Designing a minibinder against a minor tail protein

The target is a minor tail protein, or possibly one domain of it. Its binding site consists mostly of β-strands and offers an exposed backbone edge, a sheet face of mixed nonpolar and charged side chains, and neighbouring loops.

Target sequence: MQYELSLAARKFVNDLLVNEFPVRYPVAWENAAFTPPADGSIWLKYDYTEADTVTYGLSRKCKYYVGMVQISVFFSPGTGIDRPRQIANKLAESIIDGTMLDSGTIYESGFVNPVIKSKSGWFIPVRFYVRLD

Starting binder, 64 residues: REILYFRMQLEENFYQFVFFFSVFGETFKGDFLVEGTEEEAEEFLEEFLEFLEAFIEEEERRSQ

At the start, the binder's first strand pairs with target Asp52 and Val54, its second and third strands reach across the sheet face, and its helix meets target Val54 and Tyr56. All structures and binding outcomes here come from computation, and none is measured. Each candidate carries mutations to the best binder so far, called the current lead.

1. On the matter of Y5V, predicted binding improves greatly. Binder Tyr5, in the first strand, leans on target Asp52 and Val54; valine gives up that packing but keeps the backbone hydrogen bond to Asp52. Binder Glu2 also gains contact with target Thr53, and binder Gln16 a hydrogen bond to target Gln70. A plausible reading is that β-branched valine steadies the pairing strand. This candidate becomes the current lead.

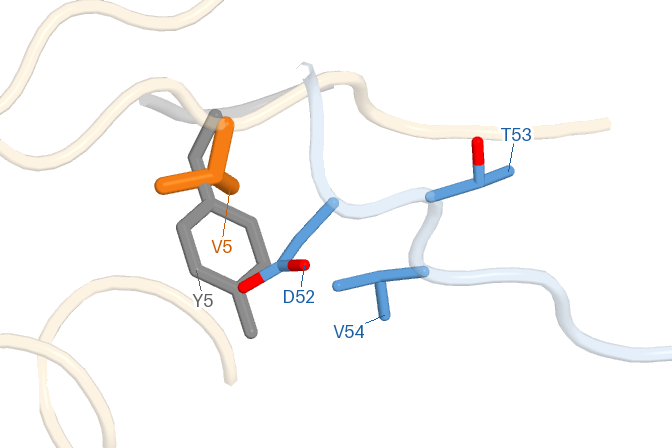
Y5V beside target Asp52, Thr53 and Val54, with the old side chain gray, the new one orange and target residues blue. Only one of the repeated predictions is pictured each time, with dashes for its possible hydrogen bonds; the text goes by what most predictions agree on, which may be fewer bonds.

2. It would seem that Q16H/F20M/E46R leaves predicted affinity lower. In the second strand, binder His16 keeps a hydrogen bond to target Arg127 but loses the one to Gln70. Binder Met20 trades target Glu108 for Tyr107 while retaining Tyr129, and helix position 46 has no lasting contact either way. Binder Phe14 also parts from target Ile116. No single mutation can be blamed, and none is kept.

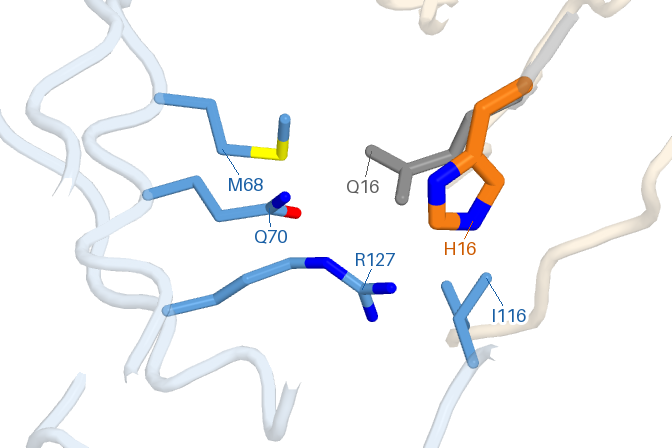
Q16H with target Met68, Gln70, Ile116 and Arg127.

3. If F14Y/Q16H/K29R is made, the binder is expected to bind worse. The more polar binder Tyr14 retains target Ser118 but leaves Ile116, and binder His16 again misses target Gln70. In the third strand, binder Arg29 preserves the salt bridge to target Glu108 and adds contact with Tyr129. Both setbacks share Q16H, but neither isolates it. The lead stands.

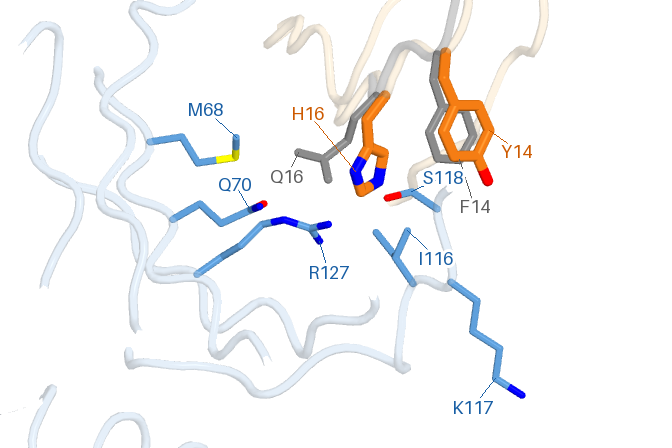
Q16H and F14Y near target Gln70, Ile116, Ser118 and Arg127.

4. The V18P/V23L/E26R variant is predicted to bind far less avidly than the current lead. Binder Pro18 still meets target Met68 and Arg127, while positions 23 and 26 remain without steady contacts. Proline lacks a backbone NH and may distort the second strand, which would fit the loss of the nearby bond from binder Gln16 to target Gln70. The candidate is dropped.

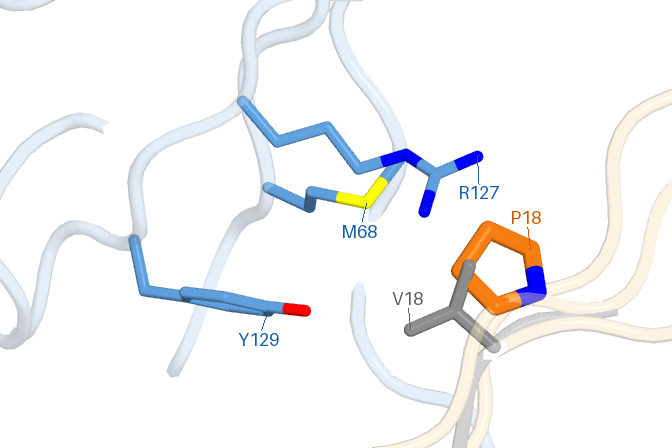
V18P with target Met68, Arg127 and Tyr129.

5. With L4P/F14L/V18P, modelled binding suffers severely. In the lead, binder Leu4 touches target Thr53 and Val66, while binder Phe14 and Val18 cover the sheet face. The variant cannot be placed reliably on the target, so its contacts are unknown. Prolines in two interface strands probably disrupt the binder's sheet, and the lead is unchanged.

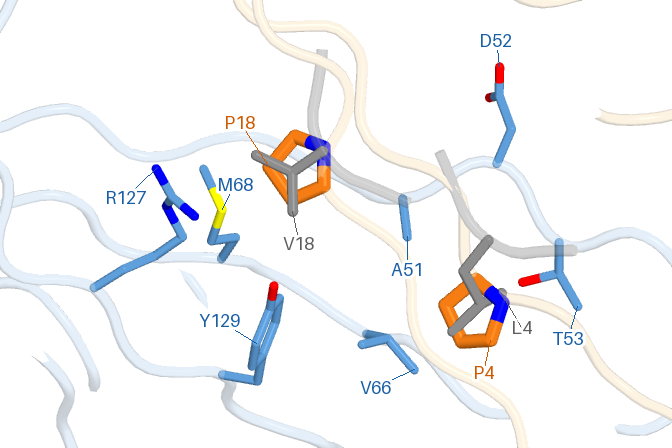
V18P and L4P with target Thr53, Val66, Met68 and Arg127.

6. It would seem that E2W/Q16V/E53F leaves computed affinity about where it was. Binder Trp2 loses glutamate's hydrogen bond to target Tyr64, and binder Val16 forfeits those to target Gln70 and Arg127. On the helix, binder Phe53 spreads over target Val54, Thr55 and Tyr56. The new packing may offset the polar losses, or those bonds may contribute little. Nothing is carried forward.

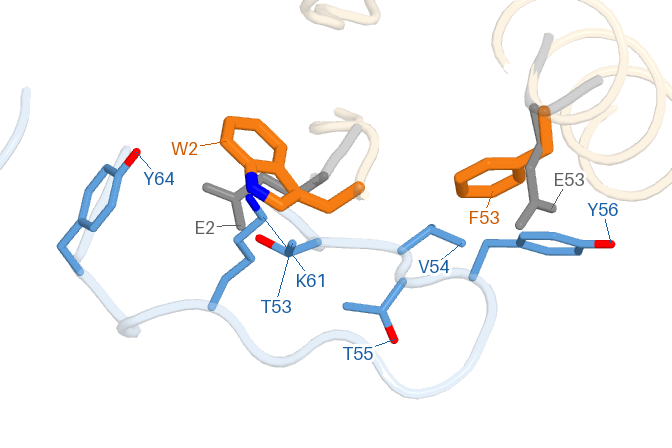
E2W and E53F near target Thr53, Val54, Thr55, Tyr56 and Tyr64.

7. If R1G/L4H/F20M is made, the binder is predicted to bind better. Binder Gly1 sheds arginine's packing against target Tyr56, keeps the backbone pairing there and adds a backbone hydrogen bond to target Ser59. Binder His4 sits among target Ala51, Thr53 and Tyr64 and hydrogen-bonds to Thr53, which a leucine side chain cannot do. Binder Met20 again exchanges target Glu108 for Tyr107, plausibly a better neighbour for a nonpolar group. All three mutations enter the current lead together.

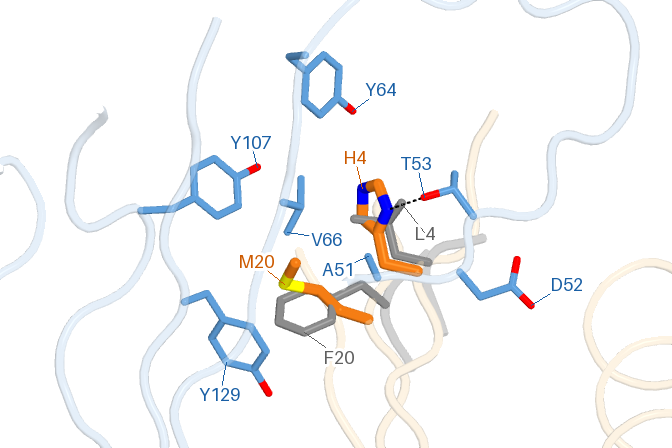
L4H and F20M with target Ala51, Thr53, Tyr64, Tyr107 and Tyr129.

8. The G1Y/K29N/E53T variant is expected to bind less avidly than the current lead. Binder Tyr1 rests against target Tyr56 but lacks the bond to Ser59, and binder position 53 shifts from target Val54 to Tyr56. Neutral binder Asn29 cannot form the salt bridge with target Glu108, and binder Gln16 loses its bond to target Arg127. These polar losses may contribute, and the candidate is set aside.

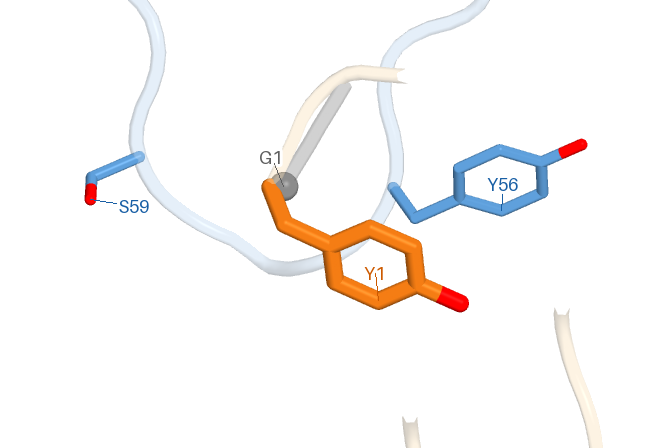
G1Y beside target Tyr56 and Ser59.

9. On the matter of H4D/E11D/E60D, predicted binding is essentially unaffected. Binder Asp4 keeps the hydrogen bond to target Thr53 but loses the ring's packing against Thr53 and Tyr64. Binder Asp11 retains glutamate's bonds to the target loop at Lys119 and Ser120 and adds one to Ser118. Binder position 60 only grazes target Tyr56 either way. A gain and a loss may cancel; the lead stays.

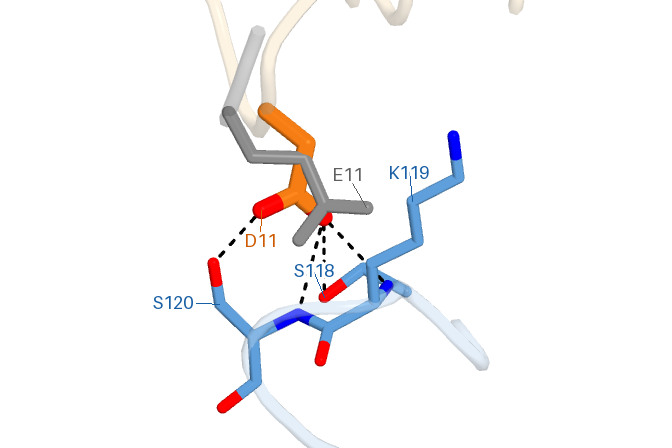
E11D with target Ser118, Lys119 and Ser120.

10. It would seem that M8V/L33F/E57R leaves predicted affinity much lower. Binder Met8 reaches target Asp47, whereas the shorter valine merely brushes target Thr49 and Met68. Binder Phe33 keeps contact with target Ile116, but binder Phe14 loses both that residue and Ser118, perhaps crowded out by the new ring. Binder Arg57 no longer lies against target Tyr56. With losses in several places, the cause is unresolved, and no mutation is kept.

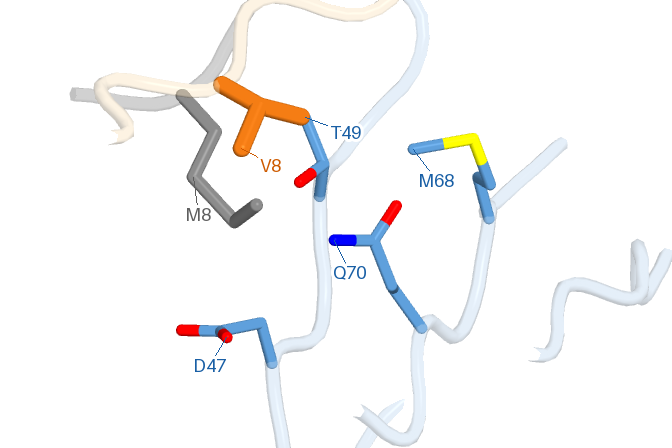
M8V among target Asp47, Thr49, Met68 and Gln70.

11. If R7P is made, the binder is expected to bind about equally well. Binder Arg7 forms a salt bridge with target Asp52, while proline only skims target Thr49 and Glu50. This single mutation suggests that the bridge is dispensable and that this point in the strand tolerates proline. The lead retains arginine.

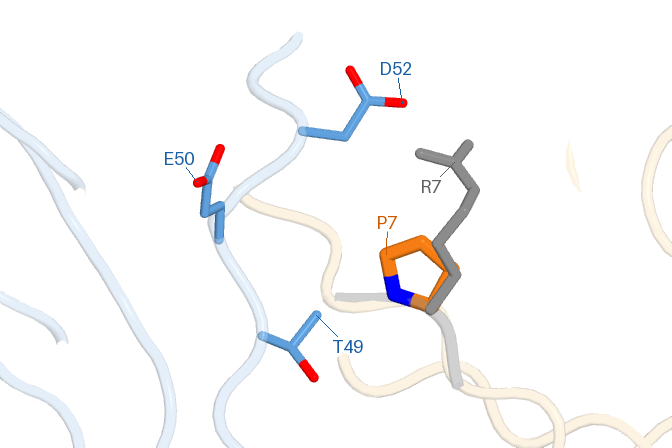
R7P near target Thr49, Glu50 and Asp52.

12. The G1E/M20L/E53A variant is predicted to bind about as well as the current lead. Binder Glu1 still pairs with the backbone of target Tyr56 but loses Ser59. Binder Leu20 meets target Tyr107 and Tyr129 just as methionine does, suggesting that either nonpolar chain suits these rings. Binder Ala53 leaves target Val54 and scarcely reaches Tyr56. The lead is unchanged.

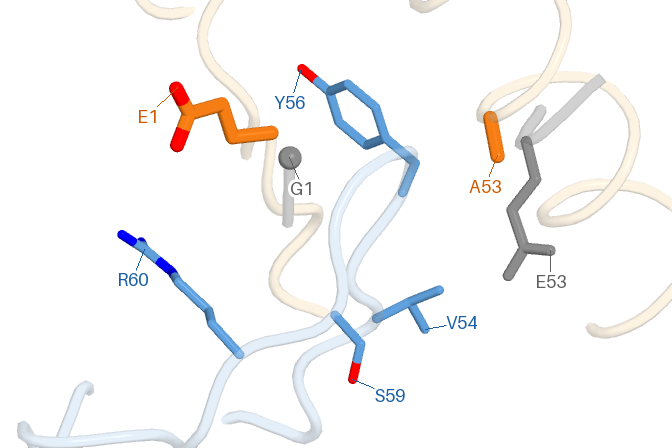
G1E and E53A with target Val54, Tyr56, Ser59 and Arg60.

13. With G1E/H4P/R7P, computed binding suffers. Binder Glu1 now has no steady contact, and binder Pro4 loses histidine's hold on target Thr53 and Tyr64. Binder Pro7 touches target Asp52 without a salt bridge. Since G1E and R7P each appear in neutral candidates, the likeliest inference is that Pro4 loosens the start of the strand. The candidate is discarded.

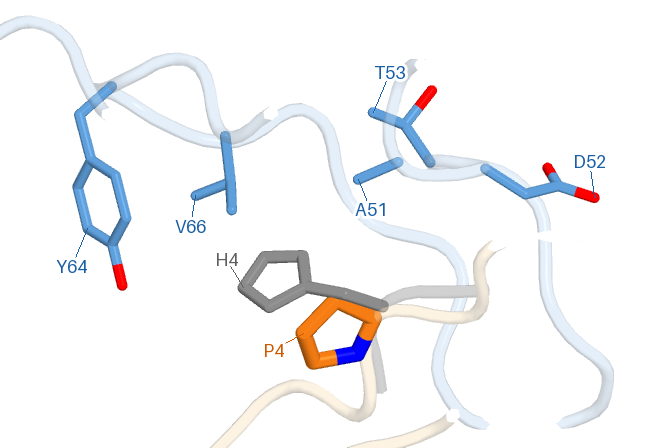
H4P beside target Ala51, Asp52, Thr53 and Tyr64.

14. It would seem that G1R leaves modelled affinity lower. Binder Arg1 keeps the backbone bonds to target Tyr56 and Ser59 and even adds packing against Tyr56, so the contacts do not explain the decline. This lone reversal does suggest that R1G contributes to the gain in candidate 7. Glycine stays.

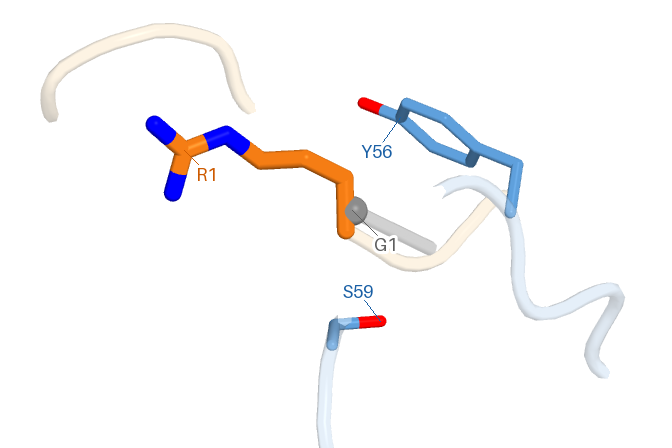
G1R with target Tyr56 and Ser59.

15. If H4P/V5Y/V18L is made, the binder is predicted to bind far worse. In the lead, binder His4 and Val5 hydrogen-bond to target Thr53 and Asp52 respectively, and binder Val18 lies against target Met68 and Arg127. The variant yields no trustworthy placement for comparison. Proline beside the previously disfavored tyrosine may undo the strand pairing, though a part for Leu18 cannot be excluded. The lead stands.

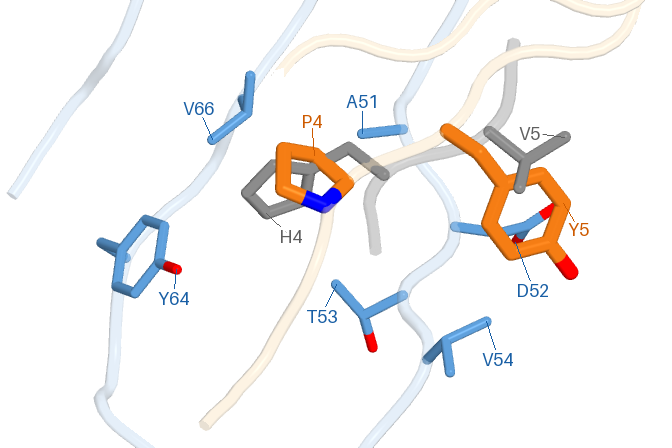
H4P and V5Y near target Asp52, Thr53, Val54 and Tyr64.

16. The E11D/E53A/E57L variant is expected to bind more avidly than the current lead. Binder Asp11 again adds a hydrogen bond to target Ser118 while holding the adjacent loop. On the helix, binder Ala53 touches target Tyr56 in place of Val54, and binder Leu57 covers target Tyr56 and now Gly57. Replacing two glutamates plausibly gives that tyrosine a more hydrophobic surface to rest on. E11D and E53A each occur in neutral candidates, which points toward E57L without isolating it. All three are kept.

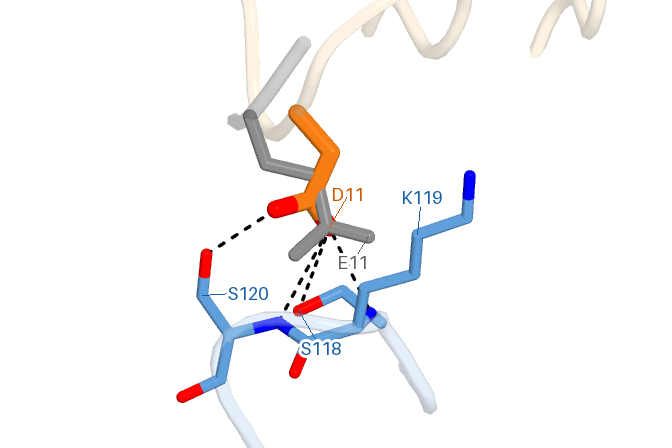
E11D beside target Ser118, Lys119 and Ser120.

Candidate 16 is the best design overall. It carries R1G/L4H/Y5V/E11D/F20M/E53A/E57L, has a confidently modelled interface and is predicted to bind far better than the starting binder.

Final sequence: GEIHVFRMQLDENFYQFVFMFSVFGETFKGDFLVEGTEEEAEEFLEEFLEFLAAFILEEERRSQ

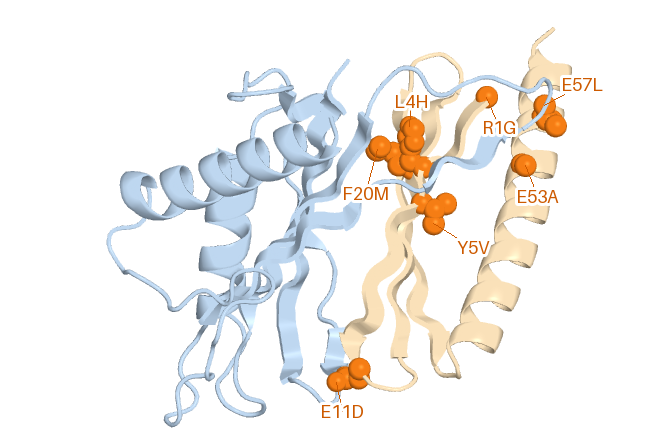
The whole final complex, with the target pale blue, the binder pale orange and the side chains that differ from the start as orange spheres.

For this target, the predictions favor a first strand whose positions 1, 3 and 5 pair with the backbones of target Tyr56, Val54 and Asp52. Single mutations support glycine over arginine at 1 and valine over tyrosine at 5. Grouped mutations point more tentatively to a hydrogen-bonding side chain at 4, a carboxylate at 11 for target Ser118 to Ser120, methionine or leucine at 20 for target Tyr107 and Tyr129, and nonpolar helix residues around target Tyr56.

The favored designs also retain nonpolar binder Phe6, Met8, Phe14 and Val18 across the sheet face, along with salt bridges from binder Lys29 and Asp31 to target Glu108 and Arg127, although positions 6 and 31 are never varied. The predictions disfavor candidates with proline at 4 or 18, histidine at 16, or the M8V/L33F/E57R combination, while tolerating proline at 7.